# Mutating a two-helix minibinder against a DUF29 protein

The binder covered two largely helical patches on its target, a DUF29 domain-containing protein from Cyanophyceae. One was rich in leucine and isoleucine, and the other in acidic residues, threonine and asparagine.

Target sequence: MQSLKKVNLKDLYNEDYLAWYEVTLEQIKRKNITDLDLDSLKEVLENLVRDIKRSGESYLKQIIIHLLLIEYWDSEKINHRHWAAEITNFRDELETDMTNNLRKHLEKERENIYKKSVKYVLIKTGLNKKIFPNQCPYTLVQLLDDNWFPHNIDLTKFYP

Starting binder, 81 residues: SLLDKIYELLEILFELQAELREAKEERKEVKKSGGEDSEEEAKELKKEIQALNEAIDETIEMLGDAWKEYREEKKKKEKKQ

Structure prediction before any mutation:
Amino acid sequence: MQSLKKVNLKDLYNEDYLAWYEVTLEQIKRKNITDLDLDSLKEVLENLVRDIKRSGESYLKQIIIHLLLIEYWDSEKINHRHWAAEITNFRDELETDMTNNLRKHLEKERENIYKKSVKYVLIKTGLNKKIFPNQCPYTLVQLLDDNWFPHNIDLTKFYP
Amino acid sequence: SLLDKIYELLEILFELQAELREAKEERKEVKKSGGEDSEEEAKELKKEIQALNEAIDETIEMLGDAWKEYREEKKKKEKKQ
Repeated sequence: MQSLKKVNLKDLYNEDYLAWYEVTLEQIKRKNITDLDLDSLKEVLENLVRDIKRSGESYLKQIIIHLLLIEYWDSEKINHRHWAAEITNFRDELETDMTNNLRKHLEKERENIYKKSVKYVLIKTGLNKKIFPNQCPYTLVQLLDDNWFPHNIDLTKFYP
Repeated sequence: SLLDKIYELLEILFELQAELREAKEERKEVKKSGGEDSEEEAKELKKEIQALNEAIDETIEMLGDAWKEYREEKKKKEKKQ
């Protein structure tokens, strides 16, 4: 029989979210949270916000990567439809989680995320760095628009 | 009091997070099922999830403000002792 490890509320959050949720909610209802536990809860909430931002950045990076593959990797046109489907999924995930604060954060980080995306694409494709713009060629509005792809390309014409 | 406000906001936040978890799970099941109305149901749940996420974000901001004021108030009381 495996013994259960005792953890404080901060550690419990990372190990078993539902258990943490139930224990913490009970303390809130009883109005029995110490100042130390309040500080721990504040730190957990700050980490939650950070994780939301990190997740949003990851989805945006995937959108940019796949747009770059469609726009610049011409020798792989047979894959462009697949990449457009991936973009559609990543857009759906990101829009589902979008808030005004996340949108502001992603706009602030858009150029840094683009630089990281180009680095990944160069490694994946072996293409010349000089073909990629120095600054992100996509606005945040374009990145999040389900109907927008580079050059207004009709995807049905990619796959005769 | 500020502490009472913090407890209120925390209870709202936890209720919103439970609603968010339930809505996300329901949307996942609707998309998996592929039923006749599944696309429209997923769209409606997406709108609900977006609203819950915005309410959670706003509640976290209010909590941060209340926490800051509470800590400042407590710090002043400790200095006077």

Binder Tyr7, Leu10 and Phe14 in helix 1 gathered around target Ile28, while Ile60 and Trp67 in helix 2 covered target Val49, Leu38 and Leu41. Mostly polar binder residues faced the target stretch from Asp92 to Asn101.

All structures and outcomes here were computed, and none was confirmed by experiment. Mutations always refer to the binder, and each variant was compared with the parent sequence, the best design at that point.

## Phe14→Ile, Gln17→Val, Arg27→Asn

Following these helix 1 mutations, predicted binding was greatly reduced. In the parent sequence, Phe14 lay against target Trp20, Tyr21, Thr24, Leu25 and Ile28, Gln17 grazed target Tyr17 and Leu48, and Arg27 paired with target Asp92. The variant could not be placed reliably. Two new β-branched residues may have strained the helix, but no single cause was isolated.

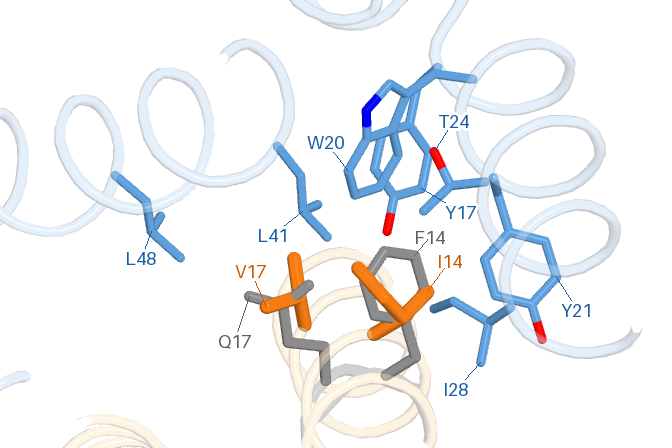
Phe14→Ile and Gln17→Val near target Tyr21, Ile28 and Leu48, with old side chains gray, new ones orange and target residues blue. In every panel, a dashed line is a polar contact in that particular model; only those that persist from model to model count as bonds in the text.

## Glu54→Asp, Asp57→Asn, Tyr70→Phe

These helix 2 mutations were evaluated for their effect on binding, and the prediction was strongly unfavorable. Glu54, Asp57 and Tyr70 had hydrogen-bonded to target Asn100, Asn101 and Asp35, respectively. No dependable complex emerged. Shortening a side chain, neutralizing a charge and removing a hydroxyl look conservative, but each could have disturbed a polar contact.

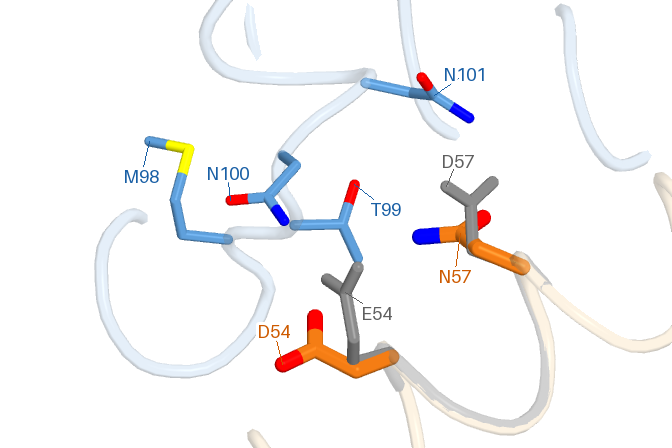
Asp57→Asn and Glu54→Asp laid onto the parent's pose, beside target Thr99, Asn100 and Asn101.

## Asp4→Met, Lys79→Ala

Carrying these mutations near its two ends, the binder formed a much weaker predicted interaction than the parent sequence. Met4 only brushed target Lys31 and Ile33, and position 79 stayed unengaged. Binder Tyr7 lost its hydrogen bond to the target Lys31 backbone and Leu13 left target Leu45, though other contacts formed. These shifts did not readily explain so large a drop.

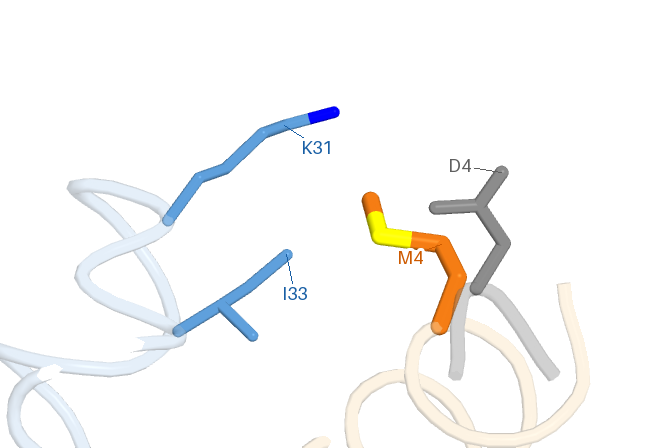
Asp4→Met beside target Lys31 and Ile33.

## Leu10→Phe, Phe14→Met, Ile60→Ser

Introducing these mutations gave a steep decline in predicted binding. Leu10 had rested on target Ile28 and Leu41, Phe14 on the patch around target Tyr21, and Ile60 on target Val49. The variant's placement was uncertain. Crowding at position 10 or a small polar serine facing a nonpolar surface could each have contributed.

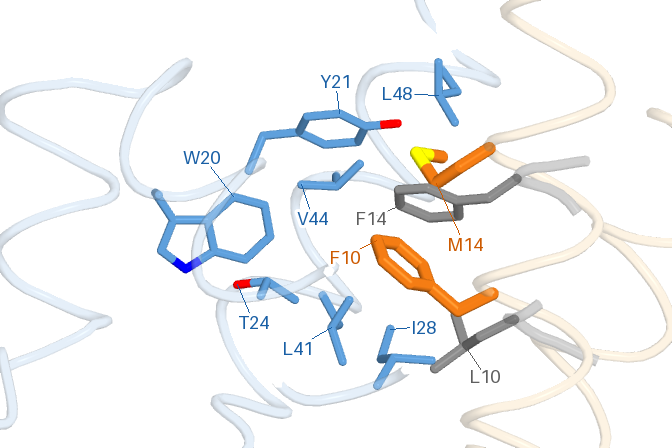
Phe14→Met and Leu10→Phe among target Tyr21, Ile28, Leu41 and Val44.

## Phe14→Asp, Gln17→Asn

As for this helix 1 pair, the binder was predicted to hold the target far more loosely, with no well-defined arrangement. Aspartate replaced a ring that had covered target Tyr21, Leu25 and Ile28. A short carboxylate cannot easily reach water from such a site, a likelier burden than shortening the marginally involved Gln17.

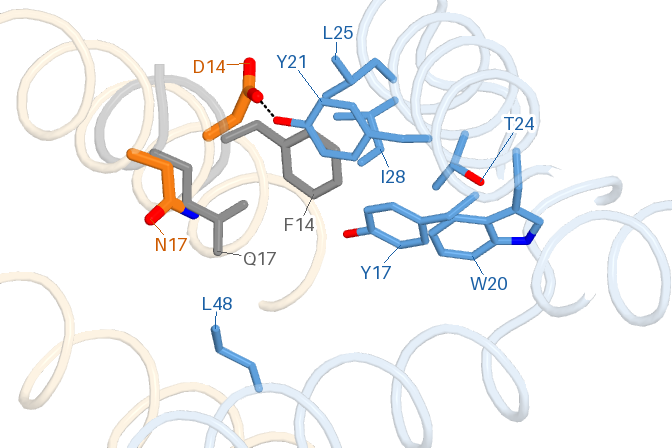
Phe14→Asp and Gln17→Asn near target Tyr17, Tyr21, Leu25 and Ile28.

## Lys24→Val, Glu54→Lys

Following these mutations, one in each helix, modelled binding was reduced. Val24 could not keep the salt bridge to target Asp97. Lys54 gave up the hydrogen bonds to target Asn100 and merely skimmed target Met98 and Thr99. Either change at the polar patch, or both together, may have been responsible.

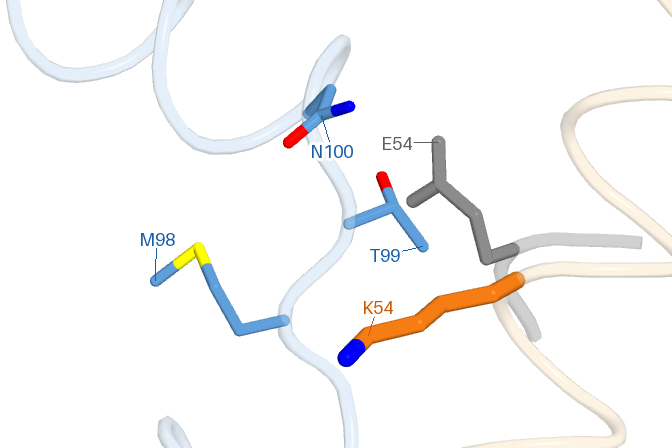
Glu54→Lys beside target Met98, Thr99 and Asn100.

## Asp57→Asn, Glu61→Arg

This helix 2 pair was evaluated, and the computed call was strongly unfavorable. Both acids had hydrogen-bonded to target Asn101, and without them the binder had no reliable placement. Asp57→Asn had now appeared in two large losses, suggesting a preference for carboxylate there, although it was accompanied by other mutations both times.

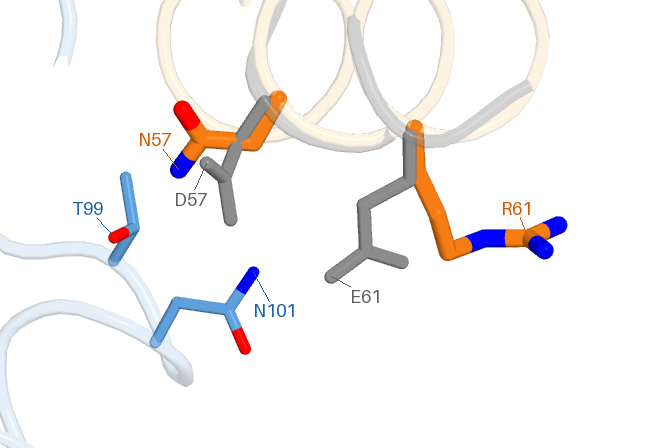
Asp57→Asn and Glu61→Arg laid onto the parent's pose, near target Thr99 and Asn101.

## Lys31→Phe, Ile49→Arg

With these mutations, the binder's modelled interaction was weaker than that of the parent sequence. Binder position 31, in helix 1, lost its salt bridge to target Asp92. Arg49 in helix 2 kept the contact with target Thr96 and paired with target Asp97, while binder Lys24 lost that same partner. The new bridge apparently just displaced an existing one.

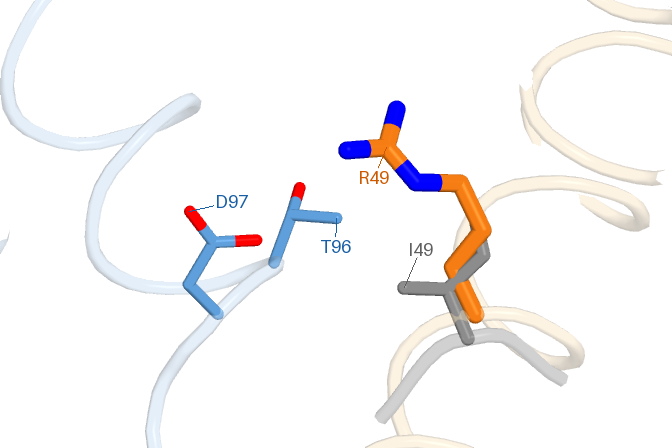
Ile49→Arg beside target Thr96 and Asp97.

## Ile6→Val, Tyr7→Val, Phe14→Arg

Introducing these helix 1 mutations gave no real shift in predicted binding. Position 6 stayed marginal. Val7 lacked tyrosine's hydrogen bonds but lay against target Leu25, Ile28 and Lys29. Arg14 retained only target Tyr21, while binder Glu11 gained a salt bridge to target Lys29.

Phe14 was therefore replaceable in this setting, perhaps because arginine's long stem can lie on a ring while its charge reaches water. The parent sequence was kept.

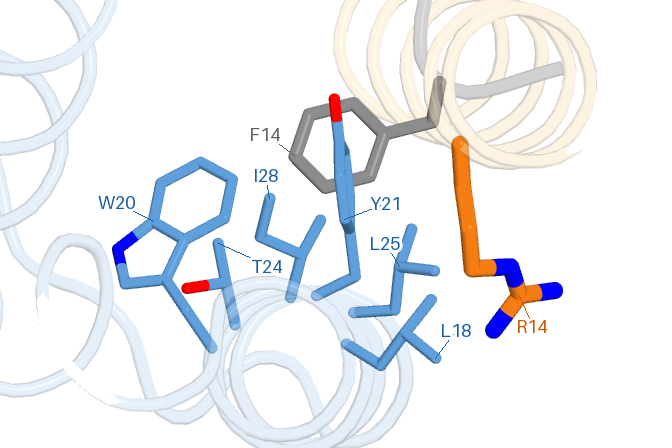
Phe14→Arg among target Trp20, Tyr21, Leu25 and Ile28.

## Gln50→Glu, Tyr70→Asp

With these two helix 2 acids, the binder was expected to bind far more loosely. Gln50 had hydrogen-bonded to the target Glu95 backbone, and Tyr70 to target Asp35. No trustworthy complex was obtained. Both mutations replaced a hydrogen-bond donor with a negative charge near a target acid, making repulsion a plausible cause.

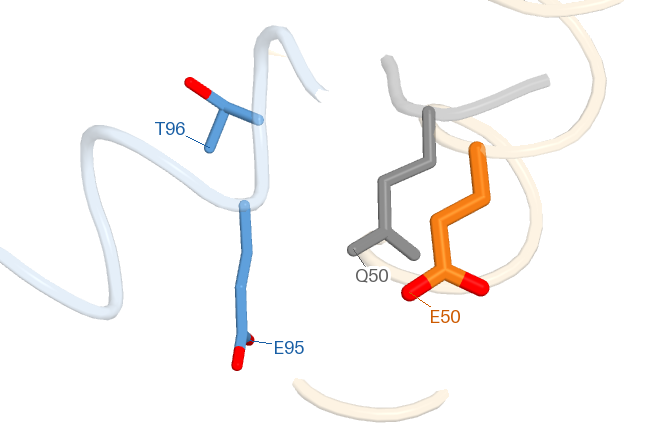
Gln50→Glu beside target Glu95 and Thr96.

## Tyr7→Val, Glu54→Gln, Lys75→Ala

Following these mutations, predicted binding was enhanced. Val7 kept contact with target Ile28 and Ile33, Gln54 kept the hydrogen bond to the target Asn100 backbone, and position 75 remained off the interface. Binder Leu3 newly reached target Ile33 and Leu38, and Glu11 reached target Ile28, though Phe14 left target Trp20.

The smaller valine may have let helix 1 settle differently, but its contribution was not isolated. All three mutations entered the parent sequence.

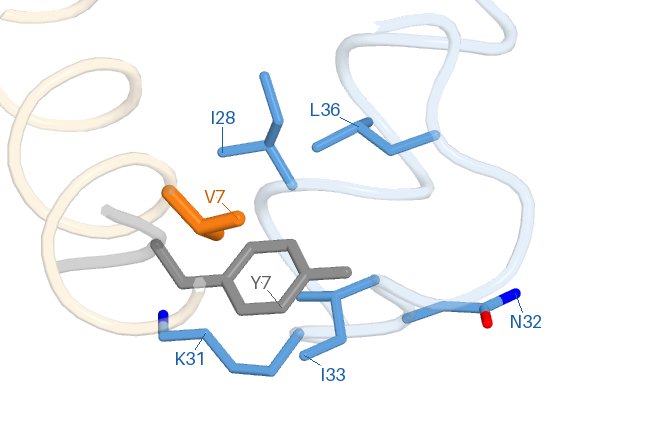
Tyr7→Val near target Ile28, Lys31 and Ile33.

## Leu13→Phe, Arg27→Asn, Trp67→Tyr

These mutations were evaluated on the new parent sequence, and the prediction was neutral. Phe13 touched target Leu45 as well as Leu48. Tyr67 lost target Leu41 but hydrogen-bonded to the target Leu38 backbone. Salt bridges from binder positions 24, 27 and 31 all disappeared, so either they mattered little here or the new contacts compensated. The mutations were not retained.

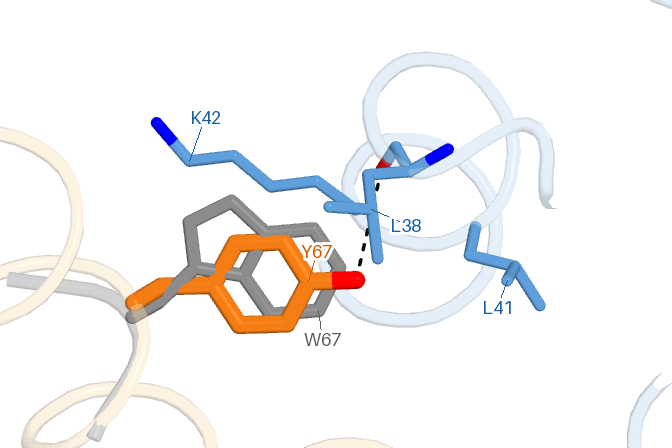
Trp67→Tyr beside target Leu38, Leu41 and Lys42.

## Arg71→Glu, Lys77→Glu

Carrying these helix 2 charge reversals, the binder formed a stronger predicted interaction than the parent sequence. Arg71 had held a positive charge close to target Lys42, and glutamate turned that likely repulsion into a salt bridge. Position 77 had no lasting target contact before or after, so Glu71 was the likelier contributor, though untested alone. Both mutations were carried forward.

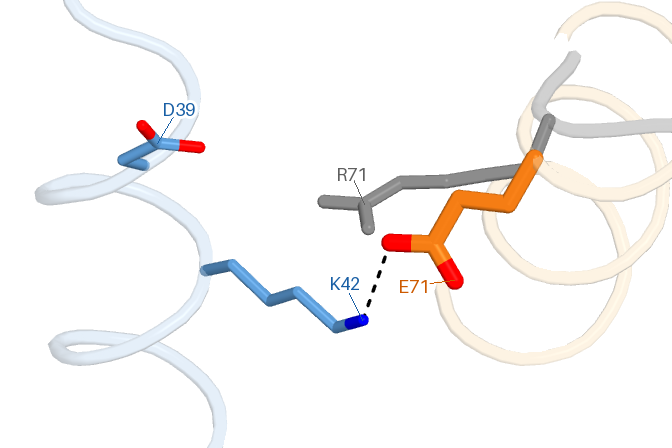
Arg71→Glu near target Asp39 and Lys42.

## Glu11→Trp, Arg21→Gln, Lys24→Arg

Introducing these helix 1 mutations left computed binding about the same. Trp11 spread over target Leu25, Ile28 and Lys29 but sacrificed a salt bridge to target Lys31, possibly an even trade. Gln21 lost a glancing contact with target Tyr21, and Arg24 preserved the pairing with target Asp97. The parent sequence stood.

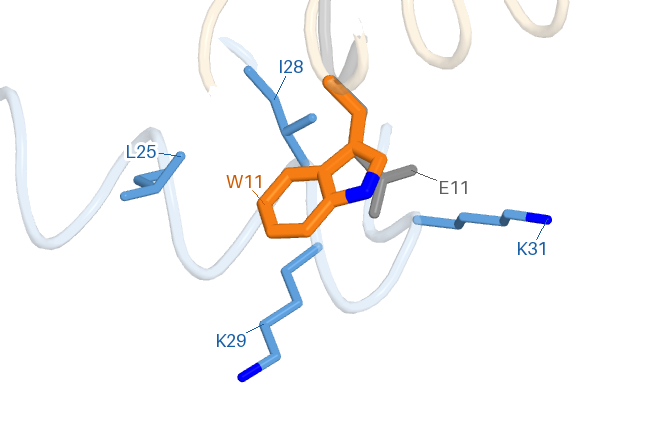
Glu11→Trp among target Leu25, Ile28, Lys29 and Lys31.

## Gln50→Glu, Ile60→Asp, Glu71→Ala

As for this helix 2 set, the prediction was much looser binding. Glu50 lost the hydrogen bond to the target Glu95 backbone, Asp60 withdrew from target Leu45, Leu48 and Val49, and Ala71 could not pair with target Lys42. A charge facing that hydrophobic cluster was probably costly, but the three losses could not be separated.

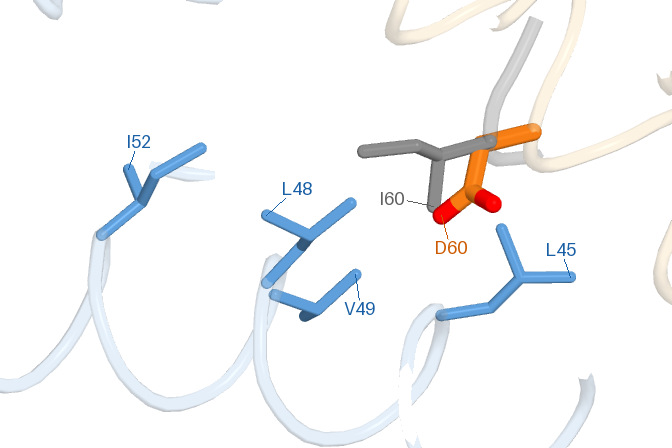
Ile60→Asp near target Leu45, Leu48, Val49 and Ile52.

## Glu40→Lys, Glu58→Asp, Ile60→Leu

Following these helix 2 mutations, predicted binding was essentially unaltered. Positions 40 and 58 stayed clear of the target. Leu60 held target Leu48 and Val49 but left Leu45, which binder Leu10 and Trp67 picked up. Position 60 thus seemed to tolerate another aliphatic shape. None of the mutations was adopted.

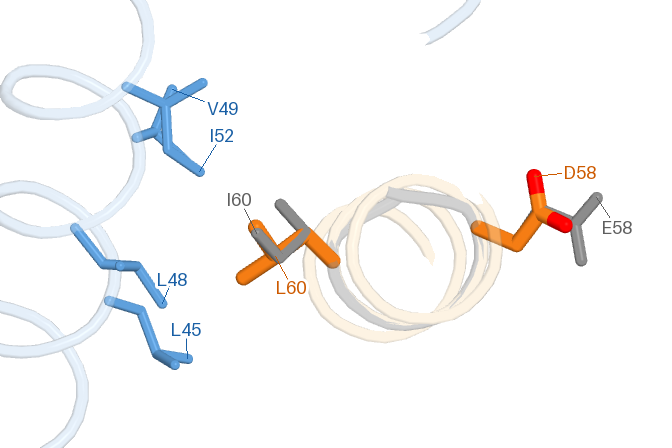
Ile60→Leu and Glu58→Asp with target Leu45, Leu48 and Val49.

## Glu8→Asp, Glu19→Gln, Lys24→Arg

These helix 1 mutations were evaluated, and the computed call was neutral. Asp8 gained a salt bridge to target Lys31, Gln19 stayed unengaged, and Arg24 kept target Asp97, to which binder Asn53 added a hydrogen bond. The extra polar contacts may have only repaid the cost of displacing water. The parent sequence was unchanged.

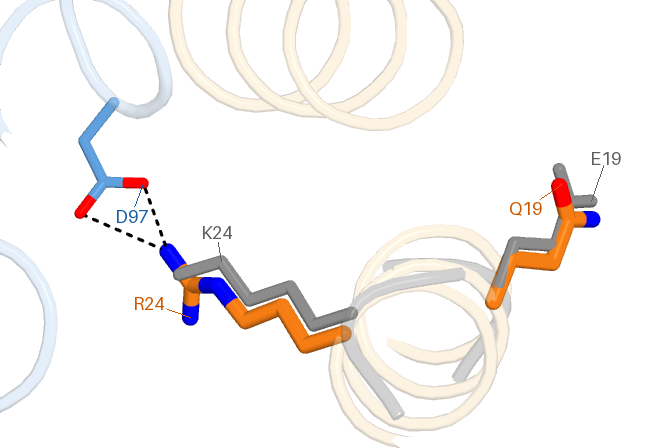
Lys24→Arg and Glu19→Gln with target Asp97.

## The resulting design

The best design carried Tyr7→Val, Glu54→Gln, Arg71→Glu, Lys75→Ala and Lys77→Glu. It was predicted to bind far better than the start, with a confidently modelled interface.

Final sequence: SLLDKIVELLEILFELQAELREAKEERKEVKKSGGEDSEEEAKELKKEIQALNQAIDETIEMLGDAWKEYEEEKAKEEKKQ

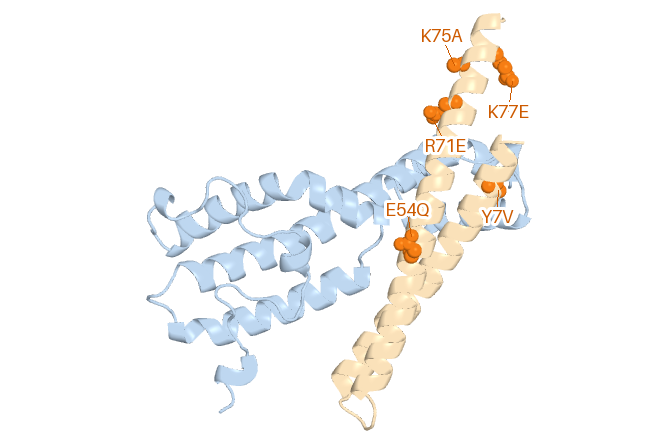
The whole final complex, with the target pale blue, the binder pale orange and side chains that differ from the start as orange spheres.

## What this target wants from a binder

On the hydrophobic patch, the predictions favored nonpolar side chains: binder Leu3, Val7, Leu10 and Phe14 around target Ile28, Ile33 and Leu41, isoleucine or leucine at 60 against target Leu48 and Val49, and an aromatic at 67 over target Leu38. Position 14 also accepted arginine in one combination. Nearby, the favored design placed an acid at 71, opposite target Lys42.

On the polar patch, the predictions favored keeping binder Gln50 and Asn53 against the backbone of target Glu95 and Thr96, and Asp57 against target Asn101, with glutamine accepted at 54. Basic residues at 24, 27, 31 and 46 complemented target Asp92, Glu95 and Asp97, although several of those bridges were dispensable in one variant.

Because mutations came in groups, the cautions remain inferences. The predictions argued against aspartate at 14, serine or aspartate at 60, acids at 50 or 70, and removing the carboxylate at 57.